Nanobody variants against a phage replisome organiser N-terminal domain-containing protein

The target is a phage replisome organiser N-terminal domain-containing protein from Veillonella.

Target sequence: MSVLCEDDVIREQAVEKCNQLTQAGEKCNFTIIHNQMRKAKGLPPIYDDNVIDDTKEKELTKDDKQAYFWWKFKHDFFDDIGIKRLSKLTNGDTLILLYVKLINLSLKRNGYICYEGTGIDLIEELSLHLDRDIEECRELIEKSEKYNLVTLTDNNETIYINSFNTYTGVDDAKTRMRNSRERNKQQKAF

Starting nanobody (VHH) sequence: QVQLQESGGGLVQAGGSLRLSCTTSGRTLNLYPLSWFRQAPGEEREFVGAIESSGGKTYYADSVKGRFTISRDNAKNTFYLQMNSLKTEDTAVYYCAASLSSKSMYEAGGSAYWGQGTQVTVSS

Structure prediction before any mutation:
Amino acid sequence: MSVLCEDDVIREQAVEKCNQLTQAGEKCNFTIIHNQMRKAKGLPPIYDDNVIDDTKEKELTKDDKQAYFWWKFKHDFFDDIGIKRLSKLTNGDTLILLYVKLINLSLKRNGYICYEGTGIDLIEELSLHLDRDIEECRELIEKSEKYNLVTLTDNNETIYINSFNTYTGVDDAKTRMRNSRERNKQQKAF
Amino acid sequence: QVQLQESGGGLVQAGGSLRLSCTTSGRTLNLYPLSWFRQAPGEEREFVGAIESSGGKTYYADSVKGRFTISRDNAKNTFYLQMNSLKTEDTAVYYCAASLSSKSMYEAGGSAYWGQGTQVTVSS
Repeated sequence: MSVLCEDDVIREQAVEKCNQLTQAGEKCNFTIIHNQMRKAKGLPPIYDDNVIDDTKEKELTKDDKQAYFWWKFKHDFFDDIGIKRLSKLTNGDTLILLYVKLINLSLKRNGYICYEGTGIDLIEELSLHLDRDIEECRELIEKSEKYNLVTLTDNNETIYINSFNTYTGVDDAKTRMRNSRERNKQQKAF
Repeated sequence: QVQLQESGGGLVQAGGSLRLSCTTSGRTLNLYPLSWFRQAPGEEREFVGAIESSGGKTYYADSVKGRFTISRDNAKNTFYLQMNSLKTEDTAVYYCAASLSSKSMYEAGGSAYWGQGTQVTVSS
């Protein structure tokens, strides 16, 4: 059954909702609606509510409907305790390379890698995507989950990259919004 | 190196129930297709049932459909076989097995890791 990635479906529903609001003469913010629908299904938000400017009407664009194409390989990537734990394994260098490939695969679905049903199971599908044998891919996911680098959901049909917001810069935007709110507080209070 | 360990076997009267468990230490079972097989004296190992590693779909041999239920608890790293309405023909050593692919989980020769087995004896 369901080989559709949940975020693809939710994103399409958010677009439809935004179009309905616009047709009714109401304001639409796709980012807020998308996050709200993910929250209603028990999924982590893609966008931090504190970063989103919810005061502006925003017309849908092709960029709003597209996932990420790149991520930030920051100088402190290897300081992550989960990455350090991978590096201590006998095949740690290989597993770290494969984890980087998982980050790349997750970009088109906002941090998710979904079983699409074209193979026998999720791990076999990954072996095709990563061009690695099945046991390497199984070890990758097992260790990545153990070291809190990924989360498996939907009966092992979906993988989420736990630090996706860090890699794509959403956490940096969260800091900028917090700083802006602190300035607003200072302006209102003496 | 996955080391599987079955438990929960024993002696039970016909019509009774047993619940078998399969677990391992050091590795997680939730990413493997998992199967139960059984072997009566002088017979080949026989497929009992399986669960896929993704989606939770289960499969059963015709001889046990409706009486046996397979499940897994990923939080406890445990794989179960609930056996109800037991018959004397269910007497066998039951084995837990893990396969490298769901394609292989139906055949004993396609399983990569095995437990040592647990005896189930059903008396009339």

Every structure and binding effect described here is predicted by computation, not measured.

The first mutant applies R27N/T28N/S102P (numbered sequentially along the chain) to the starting design, the current lead. In the binder's CDR1, Arg27 forms a salt bridge and Thr28 a backbone hydrogen bond with target Glu142, while Ser102 in CDR3 hydrogen-bonds to target Asp121. Versus the current lead, the mutant is predicted to bind worse. It has no reliable placement on the target. Losing polar anchors in two loops may be responsible, but the edits cannot be separated.

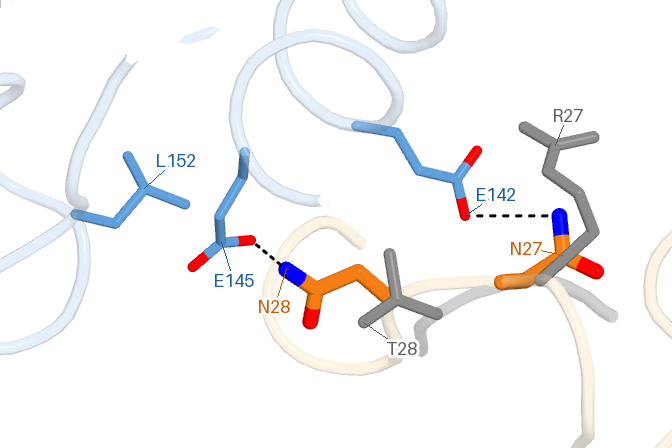
R27N and T28N beside target Glu142, Glu145 and Leu152, with old side chains gray, new ones orange and target residues blue. Here and below, any dashes link polar atoms that lie close in one sampled model; the text counts only contacts that most of the models share.

E52I replaces a CDR2 glutamate that has no stable contact with the target. In this mutant, predicted recognition of the target is about equal to that of the current lead, which is retained. Ile52 rests against target Ile120, and binder Ser54 gains contacts with target Asn155 and Glu157. These gains may be offset as binder Thr28 and Ser53 lose hydrogen bonds to target Glu142 and Asp121, respectively.

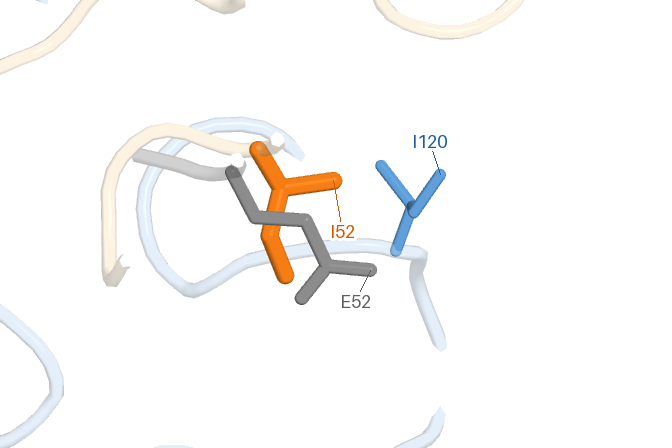
E52I beside target Ile120.

K103R changes a CDR3 lysine that lies against target Ile120. The modelled interaction is essentially undisturbed by the edit, and the lead stays. Arg103 keeps that contact and adds a salt bridge to target Glu124, which alone brings no clear benefit, perhaps because pairing the charges costs them some hydration.

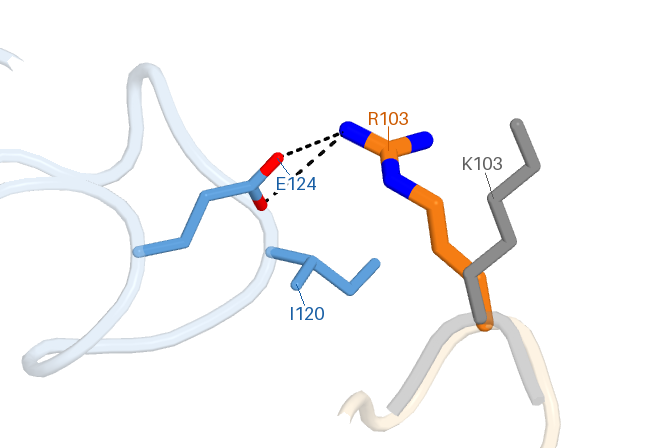
K103R beside target Ile120 and Glu124.

N30S/G55N/S104Y alters all three binding loops. Binder Asn30 and Gly55 make backbone hydrogen bonds to target Asn156 and Asn155, respectively, and Ser104 has no regular partner. With these edits installed, the nanobody is expected to be a far inferior binder. No dependable bound structure emerges, so contacts cannot show which edit is at fault.

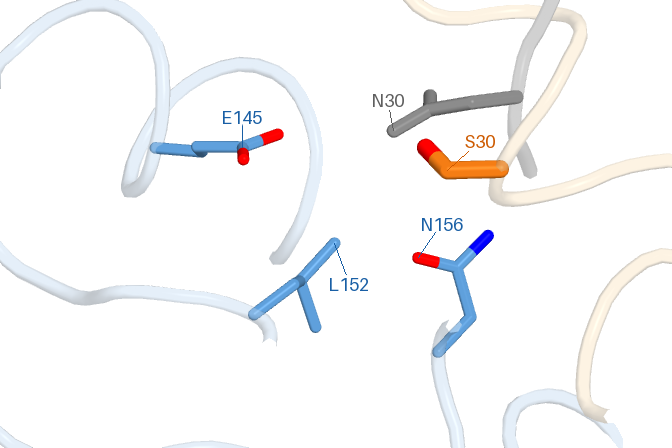
N30S, superposed on the lead's pose, with target Glu145, Leu152 and Asn156.

G55T changes only the CDR2 glycine whose backbone pairs with that of target Asn155. Once it is introduced, the binder is predicted to hold the target far more loosely, and its position becomes uncertain. Both mutants that give residue 55 a side chain fare badly, suggesting that the loop needs the small size or backbone freedom of glycine.

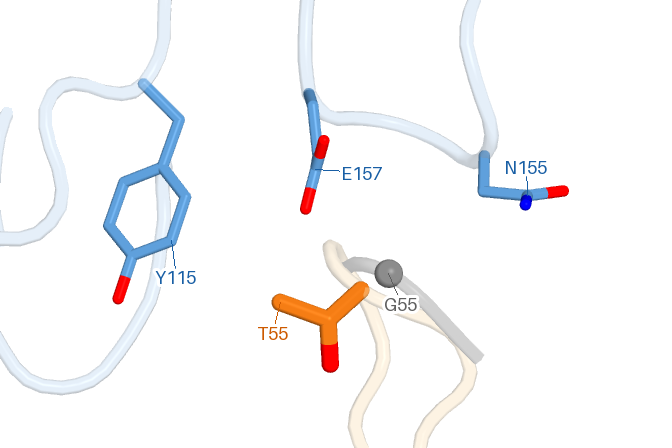
G55T, superposed on the lead's pose, with target Tyr115, Asn155 and Glu157.

E52I/L100I/K103R joins two earlier edits with a change to CDR3 Leu100, which leans on target Glu135 and hydrogen-bonds through its backbone to target Arg138. The computed result is improved binding, and this mutant becomes the current lead. Ile100 keeps both contacts, Arg103 pairs with target Glu124, and Ile52 only grazes target Ile120. Binder Ser54 gains contacts with target Asn155 and Glu157, while Thr28 leaves target Glu142 and Tyr32 loses its hydrogen bond to target Glu135. Since E52I and K103R are each neutral alone, the gain may come from the β-branched Ile100 stiffening CDR3 or from the combination.

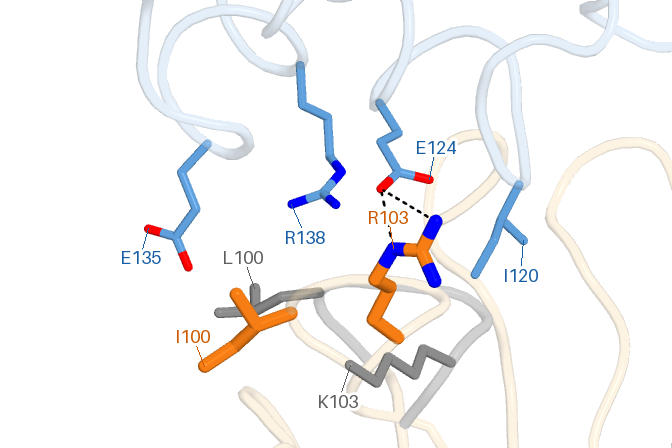
L100I and K103R with target Ile120, Glu124, Glu135 and Arg138.

S54G removes a CDR2 side chain that touches target Asn155 and Glu157 and hydrogen-bonds to the latter. Versus the current lead, S54G is predicted to bind better, and it is carried forward. Gly54 hardly reaches either residue, but binder Gly55 recovers its backbone bond to target Asn155 and Thr28 again meets target Glu142, although Ser101 leaves target Ile134. The serine's contacts may have held the loop in a less favorable position.

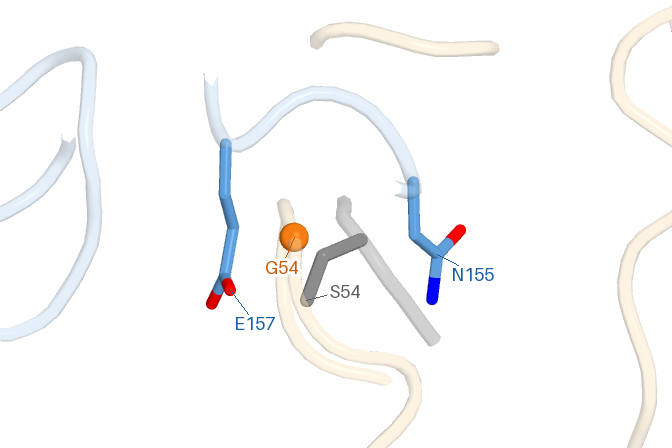
S54G beside target Asn155 and Glu157.

R103W replaces the binder arginine that now lies on target Ile120 and forms the salt bridge to Glu124. In this mutant, predicted recognition is far poorer than in the current lead. Trp103 touches both residues and even hydrogen-bonds to Glu124, while binder Thr28 loses contact with target Glu142. A bulky neutral ring apparently cannot substitute for a flexible cation beside this acidic residue.

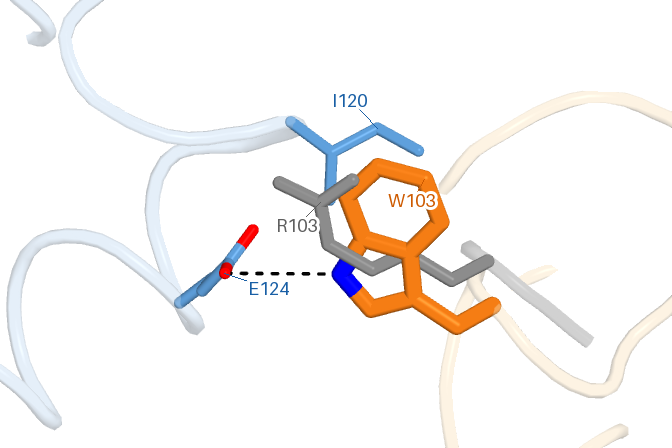
R103W beside target Ile120 and Glu124.

N30D puts a negative charge on the CDR1 residue whose backbone hydrogen-bonds to target Asn156. Due to this edit, the modelled interaction is undermined. Asp30 still touches and hydrogen-bonds to Asn156, but the rest of the loop shifts. Binder Arg27 trades target Glu142 for Glu145, Thr28 leaves Glu142, and Leu31 loses target Ile141. An added carboxylate near an acidic surface plausibly displaces CDR1.

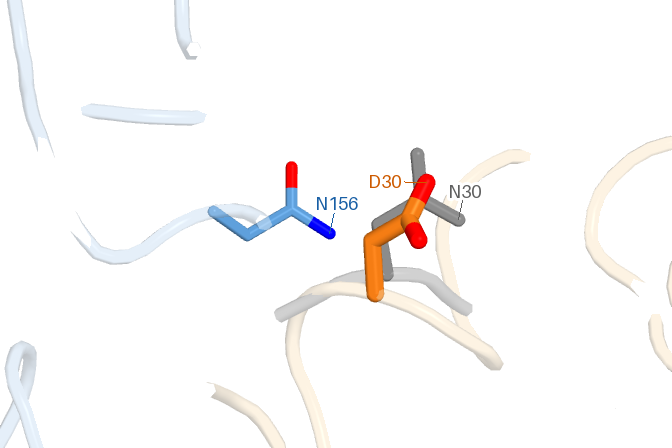
N30D beside target Asn156.

N30S/Y32W changes the same asparagine together with binder Tyr32, which rests against target Arg138. With the pair installed, the nanobody is expected to be a superior binder, and it becomes the current lead. Trp32 stays on Arg138 and adds a hydrogen bond to target Glu142. Ser30 only brushes target Asn156, and binder Thr28 loses its Glu142 contact. An indole suits this site, offering a broad face to the arginine and an NH to the glutamate, though neither edit is tested alone.

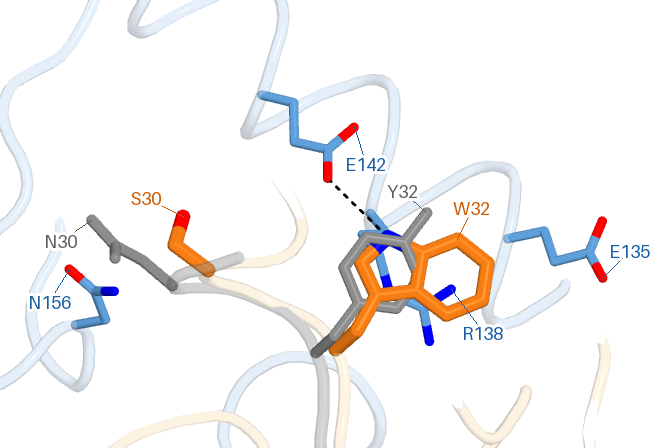
N30S and Y32W with target Glu135, Arg138, Glu142 and Asn156.

G54T gives a side chain back to a binder position that only skims target Asn155, Asn156 and Glu157. Once it is introduced, the binder is predicted to hold the target more tightly, and this mutant takes over as the current lead. Thr54 nestles among target Tyr115, Asp121, Leu122 and Glu157 and hydrogen-bonds to the Leu122 backbone. Binder Ser53 also gains a backbone bond to target Asn156. The methyl group may fill this niche and orient the hydroxyl, which would explain why threonine outranks glycine although serine does not.

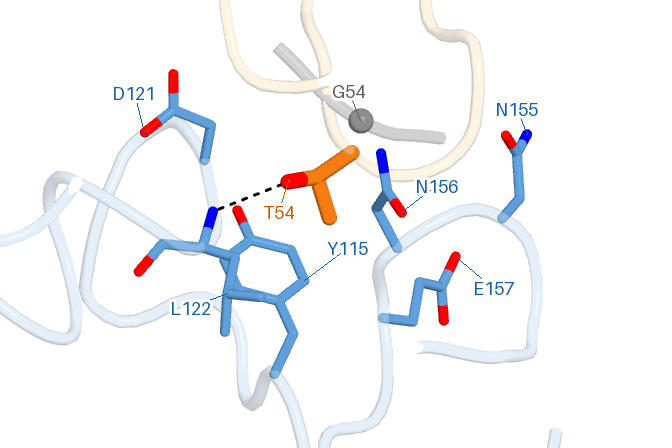
G54T among target Tyr115, Asp121, Leu122, Asn155, Asn156 and Glu157.

W32D/Y59F/S102H replaces the tryptophan that engages target Arg138 and Glu142, a CDR2 tyrosine at the edge of target Ile120, and the serine that touches Ile120 and bonds to target Asp121. The computed result is severely impaired binding, with no trustworthy pose. Asp32 would remove the aromatic face and bring a like charge near Glu142, and His102 may be too large, but individual effects are unresolved.

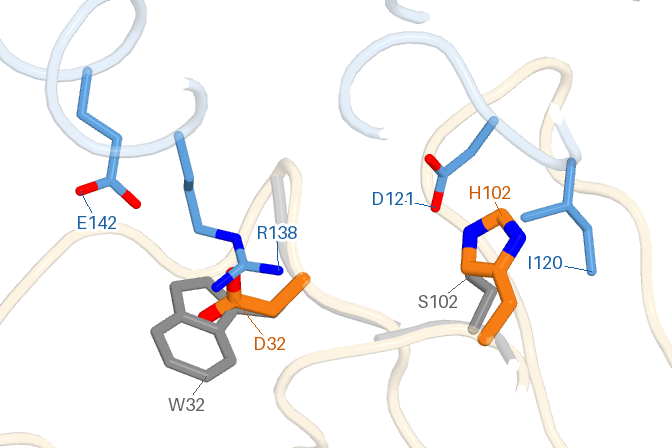
W32D and S102H, superposed on the lead's pose, with target Ile120, Asp121, Arg138 and Glu142.

W32Y/S53G/R103K returns the binder's partners for target Glu142 and Glu124 to their starting identities and trims Ser53, whose backbone bonds to target Asn156. Versus the current lead, the mutant is predicted to bind far worse. Tyr32 keeps target Arg138 but lacks the Glu142 bond, Lys103 scarcely reaches Glu124, and Gly53 preserves the backbone bond. Binder Arg27 switches from Glu142 to target Glu145, and Ser102 loses its bond to target Asp121. New contacts from binder Ser30 to Asn156 and Ile52 to Asp121 do not compensate. Together, these modest changes seem to loosen several polar anchors.

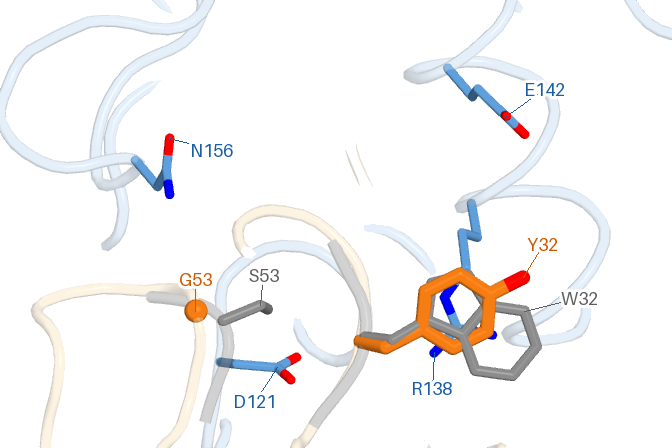
W32Y and S53G with target Asp121, Arg138, Glu142 and Asn156.

L31H/S53H/R103F again alters binder Ser53 and Arg103, along with CDR1 Leu31, which sits among target Arg138, Ile141, Glu142 and Asn156 and makes a backbone bond to Arg138. In this mutant, predicted recognition is far poorer than in the current lead, and no well-defined complex forms. Phenylalanine cannot make the salt bridge to target Glu124, and the histidines may fit poorly where a leucine and a small serine sat.

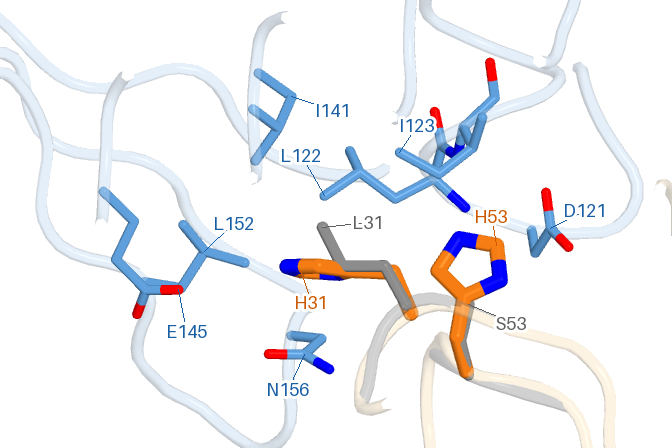
L31H and S53H, superposed on the lead's pose, with target residues including Asp121, Ile141, Leu152 and Asn156.

S53R/T54D places charges at two CDR2 positions, the serine bonded to target Asn156 and the threonine bonded to target Leu122. Due to these edits, the modelled interaction is severely undermined, leaving no reliable contacts to inspect. Asp54 would probably be repelled by target Asp121 and Glu157, and Arg53 may crowd the loop.

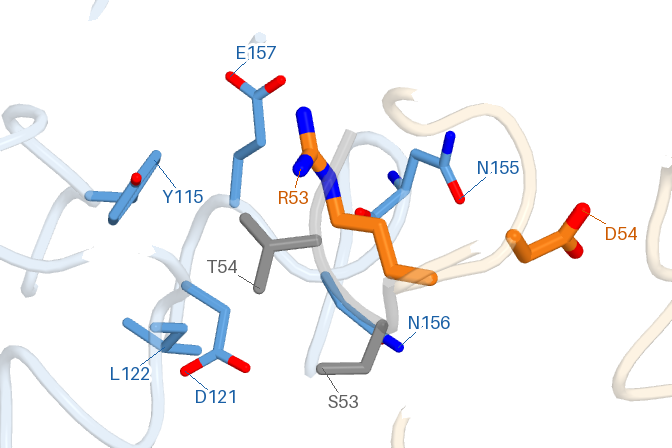
S53R and T54D, superposed on the lead's pose, with target residues including Asp121, Leu122, Asn156 and Glu157.

L31N swaps the binder leucine that lies against target Ile141 and its neighbors for a polar residue of similar size. With it installed, the nanobody is expected to be a far inferior binder. This one edit is enough to leave the pose undefined, which suggests that the site depends on hydrophobic packing that an amide cannot supply.

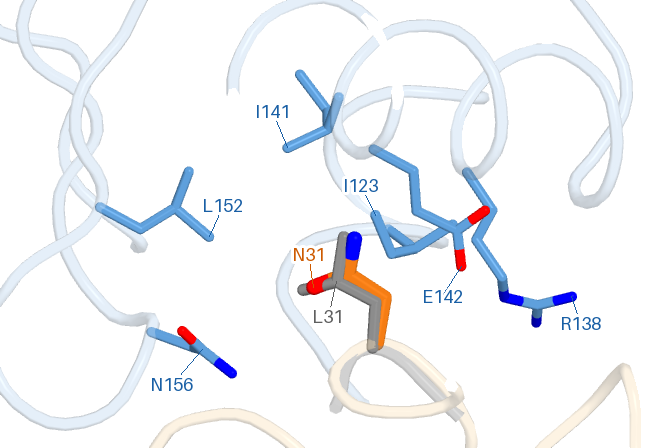
L31N, superposed on the lead's pose, with target Ile123, Arg138, Ile141, Glu142, Leu152 and Asn156.

S53E/S101L/S102W enlarges three binder serines. Ser53 bonds to target Asn156, Ser101 lightly touches target Arg138, and Ser102 engages target Ile120 and Asp121. Once these edits are made, the binder is predicted to hold the target far more loosely, with no settled placement. Crowding, loss of the Ser102 hydroxyl and an extra negative charge near Asp121 are all possible causes.

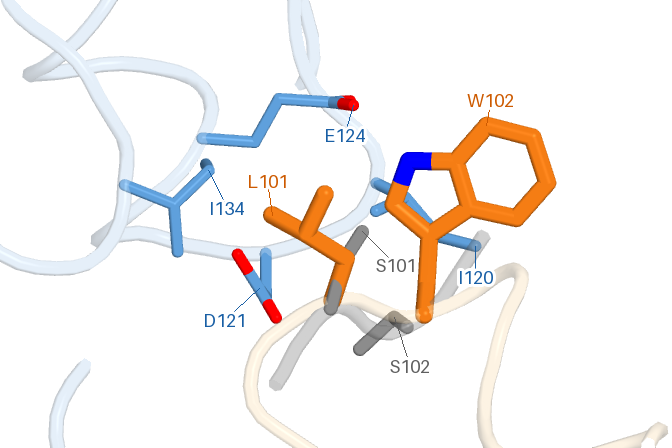
S101L and S102W, superposed on the lead's pose, with target Ile120, Asp121, Glu124 and Ile134.

L31N/Y59I combines replacement of the leucine beside target Ile141 with an edit to binder Tyr59, which has only marginal contact with target Ile120. The computed result is severely impaired binding, again without a credible pose. L31N alone is sufficient to explain this, and Y59I does not rescue it.

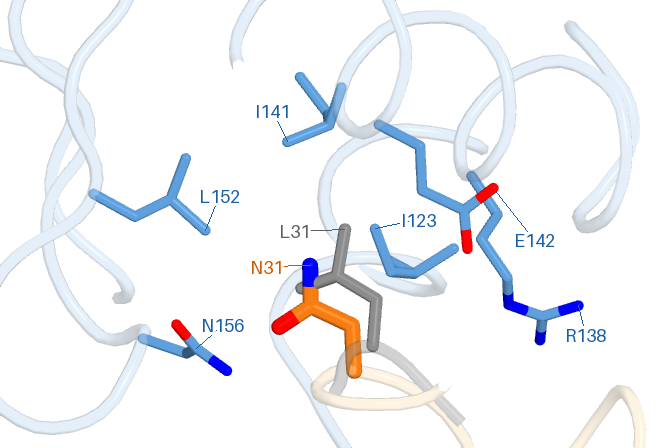
L31N in the double mutant, superposed on the lead's pose, with target residues including Arg138, Ile141 and Leu152.

The best design overall is the lead established by G54T, which differs from the start by N30S/Y32W/E52I/S54T/L100I/K103R. It is predicted to bind far better than the starting nanobody, and its interface is modelled with confidence.

Final sequence: QVQLQESGGGLVQAGGSLRLSCTTSGRTLSLWPLSWFRQAPGEEREFVGAIISTGGKTYYADSVKGRFTISRDNAKNTFYLQMNSLKTEDTAVYYCAASISSRSMYEAGGSAYWGQGTQVTVSS

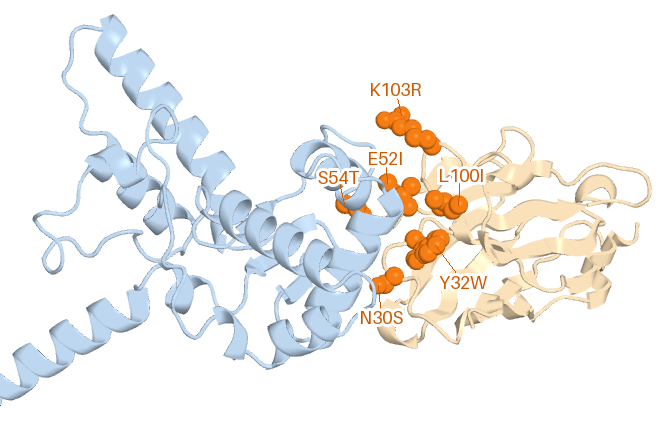
The whole final complex, with the target pale blue, the binder pale orange and side chains that differ from the start as orange spheres.

The predictions favor a binder that meets this largely acidic surface with all three loops. In CDR1, they favor hydrophobic Leu31 against target Ile141, Trp32 spanning target Arg138 and Glu142, cationic Arg27 paired with Glu142, and a neutral residue such as serine at position 30. In CDR2, they favor small Ser53 and Gly55, whose backbones bond to target Asn156 and Asn155, on either side of Thr54 in the niche at target Leu122. In CDR3, they favor aliphatic Ile100 on target Glu135, the small hydroxyl side chain of Ser102 at target Asp121, and Arg103 reaching across target Ile120 to Glu124.

Single edits argue against aspartate at binder position 30, a polar amide at 31, threonine in place of Gly55 and a neutral aromatic at 103. Combined edits suggest, less certainly, avoiding acidic residues at 32, 53 and 54 and bulky ones at 53, 101 and 102.